The target is a nucleoside transporter from Enterobacterales.

Target sequence: MTSGPAYYNLSAGTFRNTGSSEMKDGIYRVVFESSLPSFGEGIVVISDGKVHGGDIGFVCRGRLARPVMELSISQYDNELPSVLGMEGNYDLVLKYEKTDDDEYYFTGHVKGDESRVITANAVFITGLLPS

Starting nanobody binder, numbered sequentially along the chain: EVQLVESGGGLVQPGGSLTLSCAASGFNVRFYRMAWYRQAPGKKRELVAAINPIGSTIYMDSVKGRFTISRDNAKNSVYLQMNSLRAEDTAVYYCARINLVRPPYDSWGQGTLVTVSS

This is the structural model for those sequences.
Amino acid sequence: MTSGPAYYNLSAGTFRNTGSSEMKDGIYRVVFESSLPSFGEGIVVISDGKVHGGDIGFVCRGRLARPVMELSISQYDNELPSVLGMEGNYDLVLKYEKTDDDEYYFTGHVKGDESRVITANAVFITGLLPS
Amino acid sequence: EVQLVESGGGLVQPGGSLTLSCAASGFNVRFYRMAWYRQAPGKKRELVAAINPIGSTIYMDSVKGRFTISRDNAKNSVYLQMNSLRAEDTAVYYCARINLVRPPYDSWGQGTLVTVSS
Repeated sequence: MTSGPAYYNLSAGTFRNTGSSEMKDGIYRVVFESSLPSFGEGIVVISDGKVHGGDIGFVCRGRLARPVMELSISQYDNELPSVLGMEGNYDLVLKYEKTDDDEYYFTGHVKGDESRVITANAVFITGLLPS
Repeated sequence: EVQLVESGGGLVQPGGSLTLSCAASGFNVRFYRMAWYRQAPGKKRELVAAINPIGSTIYMDSVKGRFTISRDNAKNSVYLQMNSLRAEDTAVYYCARINLVRPPYDSWGQGTLVTVSS
């Protein structure tokens, strides 16, 4: 893609090329893990640069600012431990990149505690209802 | 076009060592859980070792302390260092990419034969 201007690359027009690593609006399946020997699974909704989702014990809300995603994680079922070994609420700072069509990889840590590392893979499931 | 190519198998005496290599193409190993499986004749394929993107590892009990899985992201490769080999380690060893979020959940190489014999 280095041989032509952005407009000459029709598959890569300026807005479409900048969106090739962007997470399109939709509903995503997420599988996440930490340095602890456990998995988590959840659902995330991306809409207009905002992130909402959760799993069986936690909800998340956040924002995309490519290539970074910041998430606030809130526990709603205090009998269920997180994959990070944390109880209660915490913030994540994540960076993300596209790994394949409709598939993304996240890596990051708990804000203020870089030793608590998390990764995730996400796949697009379906689009959102029309506005 | 996920491809996994194993190498480094061969004949070795009990107590010996081998290093298996897995060269990956069509994806970056840094994004995925990678694993070594093995299959001896007449037996089911079994997980030997796995490494996740953070570098956390798991091993089957019979190989703990003897085998080490590692990943070199710059070479897009995965390795299995096998020490103190025993006759029961004789098998075809397969490298696998594990995609936890969608099928195909497991992608496999062709395998490399390890024979441990006097």

All structures and outcomes here come from comparing computed models, not from measurement.

## Trial 1

Q: Is predicted binding to the target lower or higher after the binder substitutions N52->D, L100->Q and V101->L?

A: Much lower. In the starting design, binder N52 rests against target E33, while binder L100 and V101 lie on target V31 and hydrogen-bond through their backbones to target R29. The variant cannot be placed reliably, so its contacts are unknown. Repulsion between the new aspartate and target E33 may contribute, but no substitution is tested alone.

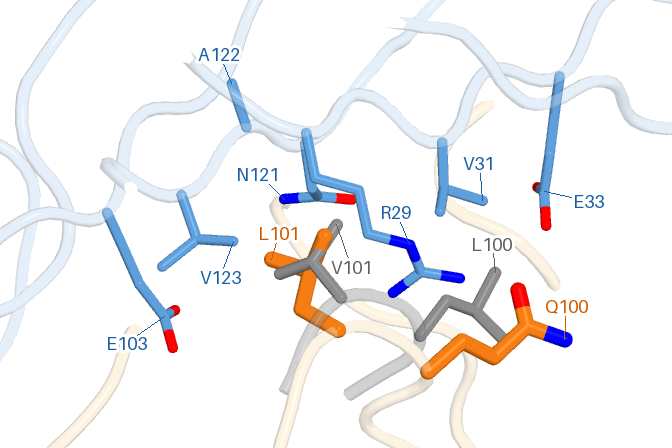
Binder V101->L and L100->Q, with old side chains gray and new ones orange, beside target R29, V31, E33, E103, N121 and V123 in blue. The close-ups each come from a single predicted structure, whose polar contacts are dashed; a bond that most other predictions lack is treated as absent in the text.

## Trial 2

Q: How is the computed thermodynamic favourability of binding affected by I58->E, V101->T and Y105->R in the binder?

A: It goes down. Binder T101 keeps most of valine's contacts but no longer touches target E103, and it brings a hydroxyl to the nonpolar target residues V31 and V123. Binder Y105 only grazes target R29, and its replacement finds no lasting partner. Binder position 58 has no stable contact before or after.

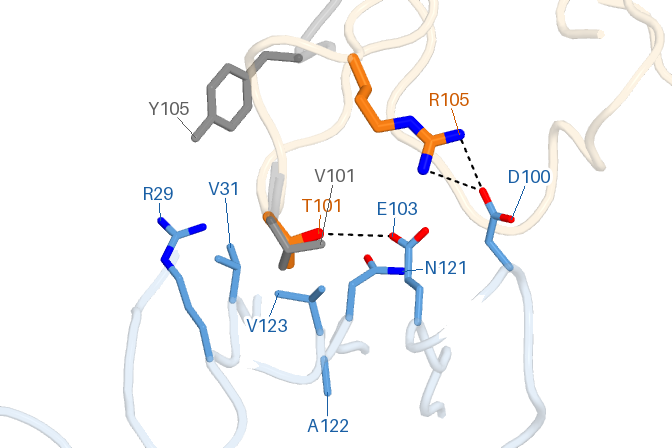
Binder V101->T and Y105->R, with target R29, V31, E103, N121 and V123.

## Trial 3

Q: Would Y32->F, R33->K and R102->K be expected to leave the binder holding the target any differently from the best design so far?

A: Yes, far more weakly. Without its hydroxyl, binder residue 32 loses the hydrogen bond to target E103 and nearly all contact with it. Both lysines preserve the arginines' salt bridges, and binder K102 adds one to target D100 while losing a hydrogen bond to the target's D101 backbone. Conserving charge and ring shape appears insufficient here.

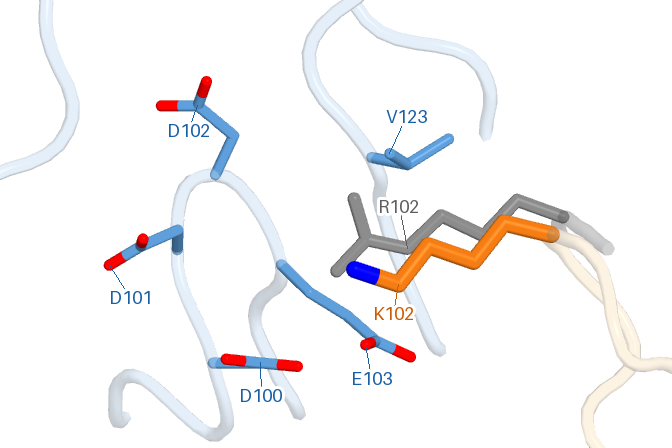
Binder R102->K, with target D100, D101, D102, E103 and V123.

## Trial 4

Q: Can you tell whether the variant with R30->T, S56->R and R102->K is predicted to bind less or more avidly than the best design so far?

A: Less avidly. Binder T30 cannot form arginine's salt bridge to target E97. Binder residue 56 trades a hydrogen bond to the target's S35 backbone for contact with P37, and binder I54 leaves target I118. Since binder K102 keeps the arginine's partners, the other changes seem likelier causes.

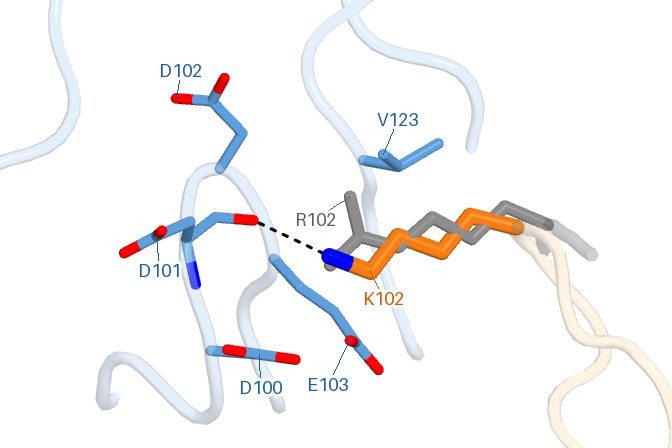
Binder R102->K beside target D100, D101, D102, E103 and V123.

## Trial 5

Q: Is modelled binding lower or higher after V101->Y in the binder?

A: Much lower. Binder V101 nestles among target V31, E103, N121 and V123. With tyrosine there, no dependable arrangement of the complex emerges. A large aromatic ring probably suits this spot less well than compact valine.

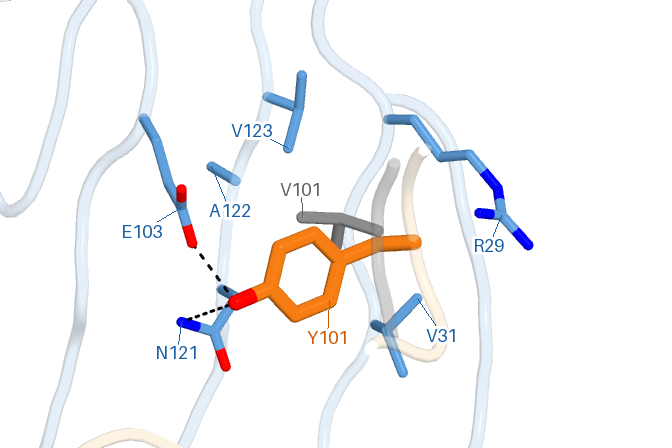
Binder V101->Y, with target R29, V31, E103, N121 and V123.

## Trial 6

Q: How does F31->R in the binder affect the predicted favourability of binding?

A: It drops sharply. Binder F31 lies against target E97, T99 and Y105. Arginine still touches the latter two and forms a salt bridge with E97, while binder N52 loses contact with target E33. The new charge pair apparently cannot make up for replacing a flat ring with a long, flexible chain.

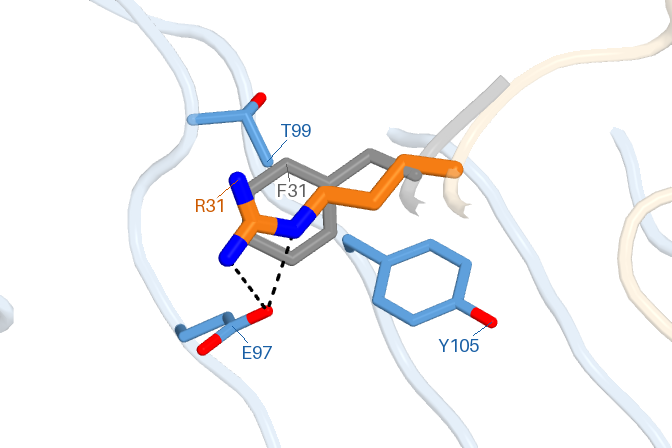
Binder F31->R, with target E97, T99 and Y105.

## Trial 7

Q: Would the binder be predicted to bind any differently with R30->Y, F31->Y and I54->N?

A: Yes, far more weakly. Binder residue 30 loses its salt bridge to target E97, although binder Y31 gains a hydrogen bond there. Binder I54 spans target S34, S35 and V117 to T119, whereas asparagine only hydrogen-bonds to the S34 backbone. The binder also shifts on the target. Lost packing and lost charge pairing are both plausible causes.

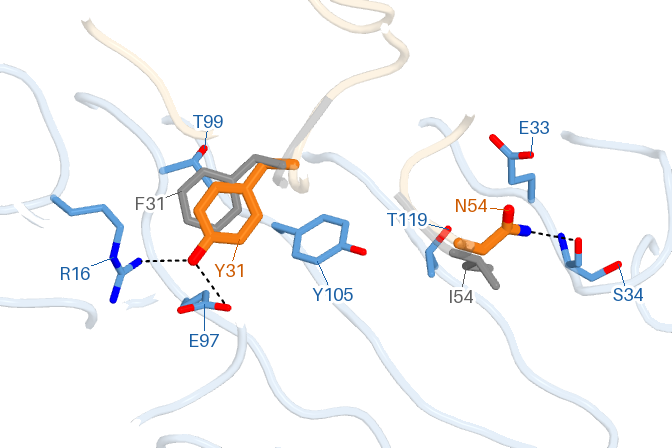
Binder F31->Y and I54->N, with the old binder overlaid on the new pose, near target S34, E97, T99, Y105 and T119.

## Trial 8

Q: Does the Y32->S variant bind less or more avidly in the model than the best design so far?

A: Far less avidly. Binder Y32 both leans on target E103 and hydrogen-bonds to it. The serine variant gives no trustworthy structure to inspect. Serine retains a hydroxyl, but presumably lacks the reach and packing surface that the ring provides.

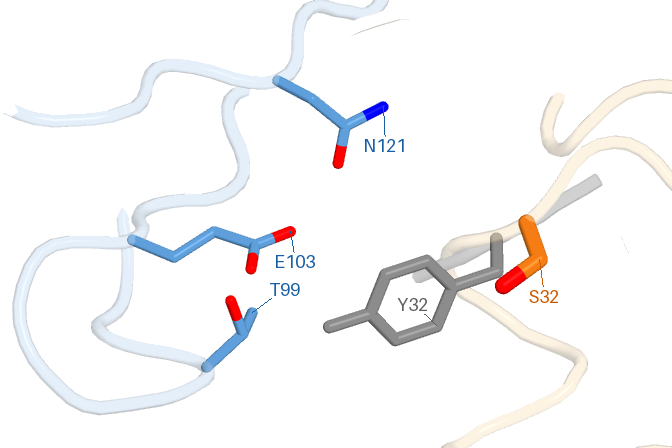
Binder Y32->S, with target T99, E103 and N121.

## Trial 9

Q: Is computed binding lower or higher after R33->I, S56->E and L100->I in the binder?

A: Much lower. Binder I33 touches target L36 and F39 but gives up the salt bridge to target E33. Binder E56 loses the hydrogen bond to target S35, and binder I100 reaches target F39 and N121 but loses its backbone bond to R29. The bond from binder F31 to target N121 also goes. Extra nonpolar contact seems a poor exchange for these polar links.

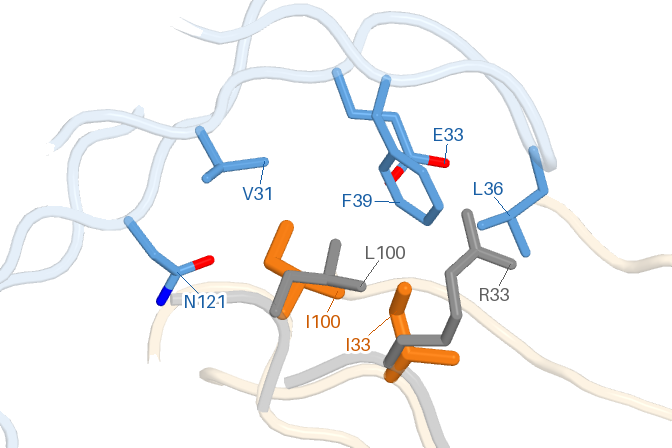
Binder L100->I and R33->I, with target V31, E33, L36, F39 and N121.

## Trial 10

Q: How is the modelled thermodynamic favourability of binding affected by P53->W, N99->Y and R102->H in the binder?

A: It falls steeply. Beforehand, binder P53 sits against target Y105, and binder N99 and R102 engage target E103 by hydrogen bond and salt bridge, respectively. Afterwards, the binder's placement is too uncertain to interpret. Added bulk and reduced positive charge could each matter.

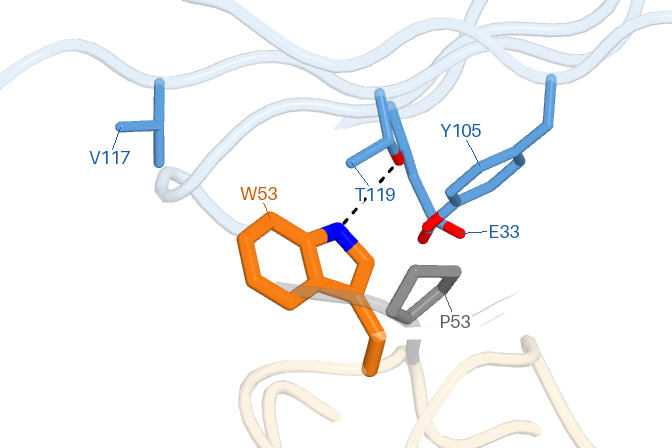
Binder P53->W, with target E33, Y105, V117 and T119.

## Trial 11

Q: Would N52->E be expected to make the binder bind any differently from the best design so far?

A: Yes, more weakly. Neutral binder N52 touches target E33, and glutamate puts a second negative charge right beside it. The salt bridge from binder R33 to target E33 disappears, as does the packing of binder Y32 on target E103 and binder I54 on target S34. Repulsion likely unsettles these contacts.

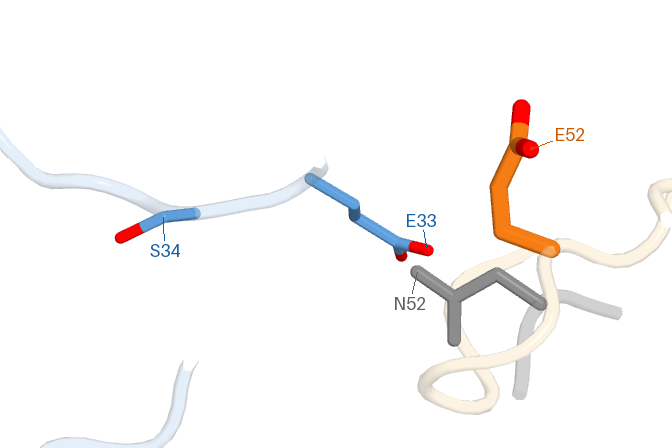
Binder N52->E, with target E33 and S34.

## Trial 12

Q: Can you tell whether the variant with P53->T, I54->V and I58->T is predicted to bind less or more avidly?

A: More avidly, so it replaces the starting design as the best design so far, and all three substitutions carry forward. Binder T53 keeps proline's contact with target Y105 and adds hydrogen bonds to target E33 and T119. The smaller binder V54 releases target S35 and I118 but still covers S34, V117 and T119. Nearby, binder N52 gains a hydrogen bond to the target's S34 backbone, and binder S56 settles against target S35. Binder residue 58 still has no regular partner. The new hydrogen bonds may explain the gain, though no substitution is isolated.

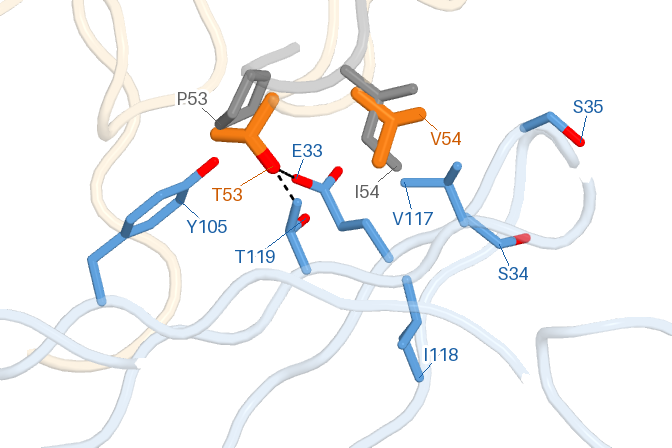
Binder I54->V and P53->T, with target E33, S34, Y105, V117 and T119.

## Trial 13

Q: Is predicted binding lower or higher after F31->V, S56->F and V101->Y are made in the best design so far?

A: Much lower. Binder V31 no longer reaches target E97, and binder F56 spreads over target S35 to P37 without serine's hydrogen bond. Binder Y101 gains a hydrogen bond to target E103, but its CDR3 neighbours N99, L100 and R102 lose theirs to target E103, R29 and D101, respectively. The ring may disturb the loop, consistent with trial 5.

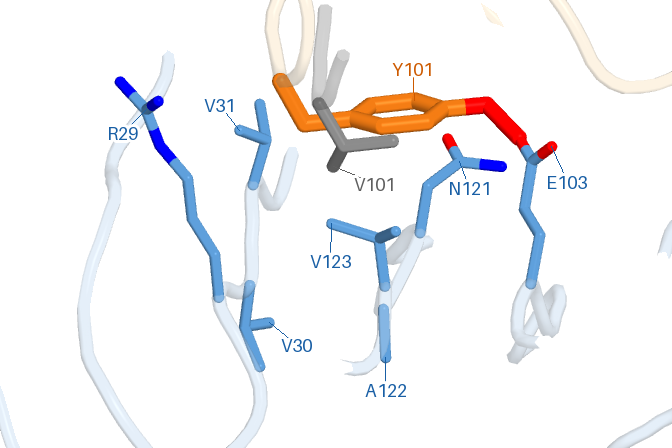
Binder V101->Y beside target R29, V31, E103, N121 and V123.

## Trial 14

Q: How do Y32->K, N52->Y and R102->H in the binder affect the computed favourability of binding?

A: It goes down a long way. Binder K32 forms a salt bridge with target E103 in place of tyrosine's contacts, but binder H102 lacks arginine's bridges to target D100 and E103. Binder Y52 reaches target F39 while losing the bond to S34. Binder F31 and S56 also lose hydrogen bonds, suggesting a cost spread across the interface.

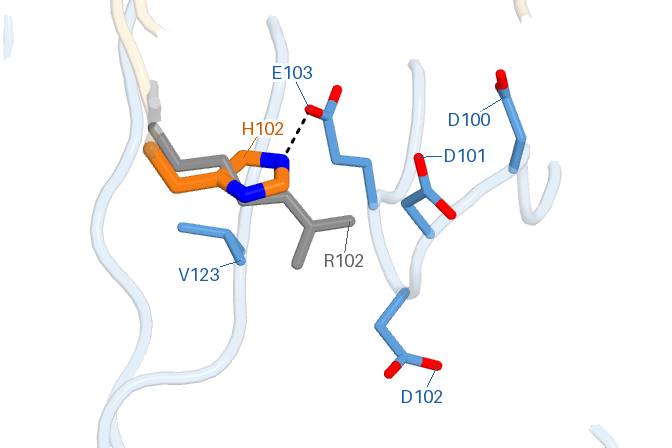
Binder R102->H, with target D100, D101, D102, E103 and V123.

## Trial 15

Q: Would the binder substitutions R33->K, V101->I and Y105->R make any difference to predicted binding?

A: Yes, it becomes far weaker. Binder K33 retains the salt bridge to target E33. Binder I101 leaves target E103 but adds packing against R29, V30 and A122. Binder residue 105 loses its faint contact with target R29, and binder T53 stops packing against target T119. These modest changes do not readily explain so large a drop.

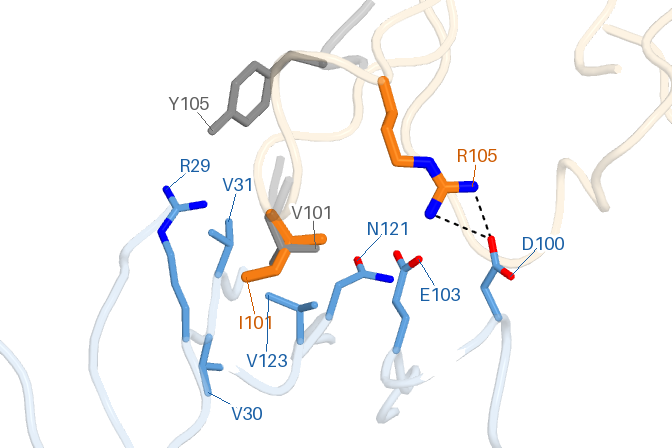
Binder V101->I and Y105->R, with target R29, V30, V31, E103, N121 and V123.

## Trial 16

Q: Is the variant with N52->L, T53->R and P103->E expected to bind less or more avidly than the best design so far?

A: Far less avidly. Binder R53 gains a salt bridge to target E33 and a hydrogen bond to target N121, but binder L52 cannot keep asparagine's bond to target S34. Binder F31 and N99 lose their bonds to target N121 and E103, perhaps as the interface accommodates the long arginine. Binder position 103 makes no sustained contact in either form.

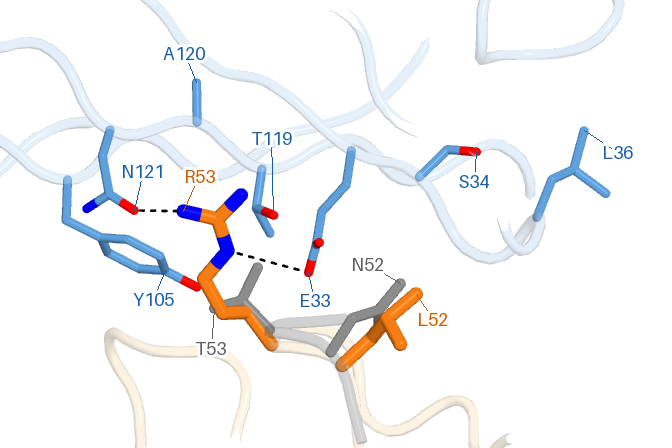
Binder T53->R and N52->L, with target E33, S34, Y105, T119 and N121.

## Trial 17

Q: Is modelled binding lower or higher after F31->H in the binder?

A: Higher, and the substitution carries forward. Binder H31 preserves the packing on target T99 and Y105 and the backbone bond to target N121, while simple contact with target E97 becomes a hydrogen bond. Histidine seems to suit this spot by combining a compact ring with a polar group. Tyrosine also bonds to target E97 in trial 7, but its companion substitutions obscure its own effect.

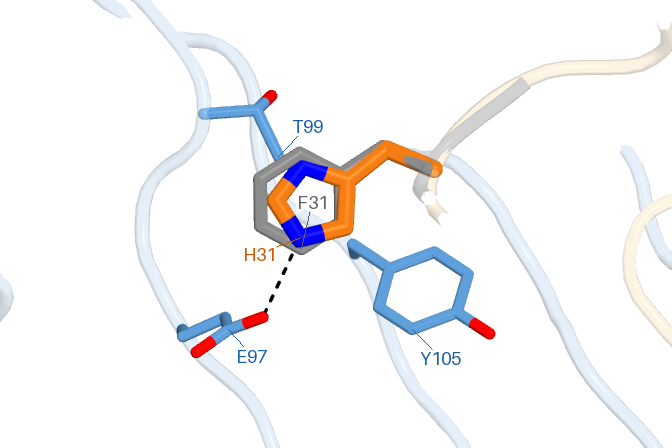
Binder F31->H, with target E97, T99 and Y105.

## Trial 18

Q: How is the predicted thermodynamic favourability of binding affected by V101->T in the binder?

A: It goes down. Binder T101 keeps the backbone bond to target R29 and contact with target V31, N121 and V123, but loses touch with E103, as in trial 2. Binder R102 also loses its salt bridge to target D100. Since threonine and valine are similar in shape, the added polarity is the likely cause.

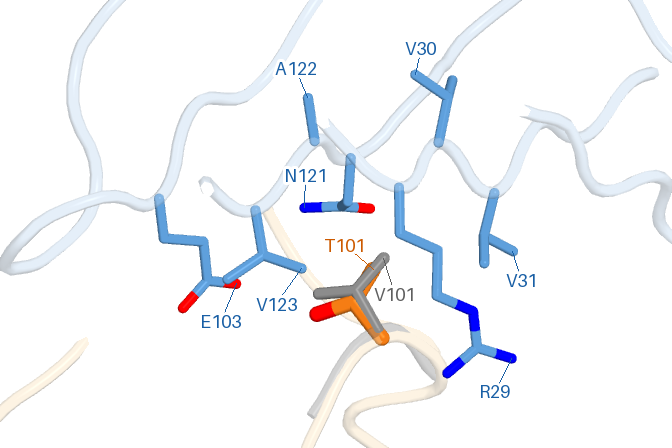
Binder V101->T, with target R29, V31, E103, N121 and V123.

## The resulting design

The best design overall carries F31->H, P53->T, I54->V and I58->T. It is predicted to bind far better than the starting design, with a confidently modelled interface.

Final sequence: EVQLVESGGGLVQPGGSLTLSCAASGFNVRHYRMAWYRQAPGKKRELVAAINTVGSTTYMDSVKGRFTISRDNAKNSVYLQMNSLRAEDTAVYYCARINLVRPPYDSWGQGTLVTVSS

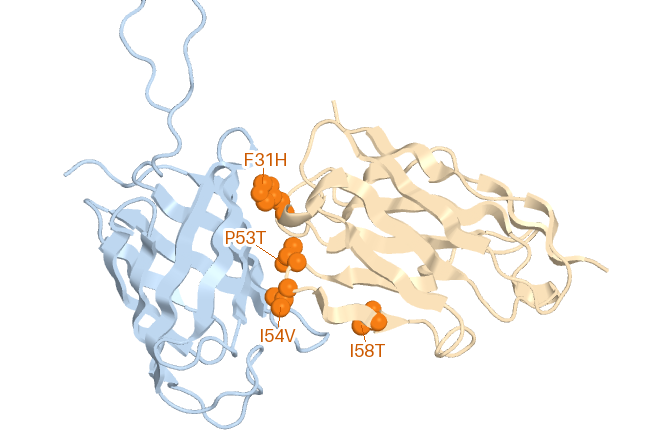
The whole final complex, with the target pale blue, the binder pale orange and the side chains that differ from the start as orange spheres.

## What this target wants

The predictions favour a binder that meets the target's acidic residues with positive charges and hydrogen-bond donors. Binder R30 pairs with target E97, binder R33 with target E33, and binder R102 with target D100 and E103. Binder Y32 and N99 also bond to target E103. At binder position 31, histidine is preferred to phenylalanine, and phenylalanine to arginine.

In CDR2, the favoured arrangement has small polar residues, binder N52, T53 and S56, bonding to target E33, T119 and the S34 and S35 backbone, with binder V54 supplying nonpolar contact. In CDR3, binder L100 and V101 cover target V31 and hold target R29 through their backbones. No variant replacing V101 does as well.

The predictions argue against negative charge at binder position 52, shortening Y32 to serine, and a polar or bulky aromatic side chain at 101. They also caution against judging a substitution by the contact it adds, since a new salt bridge can come with losses elsewhere in the interface.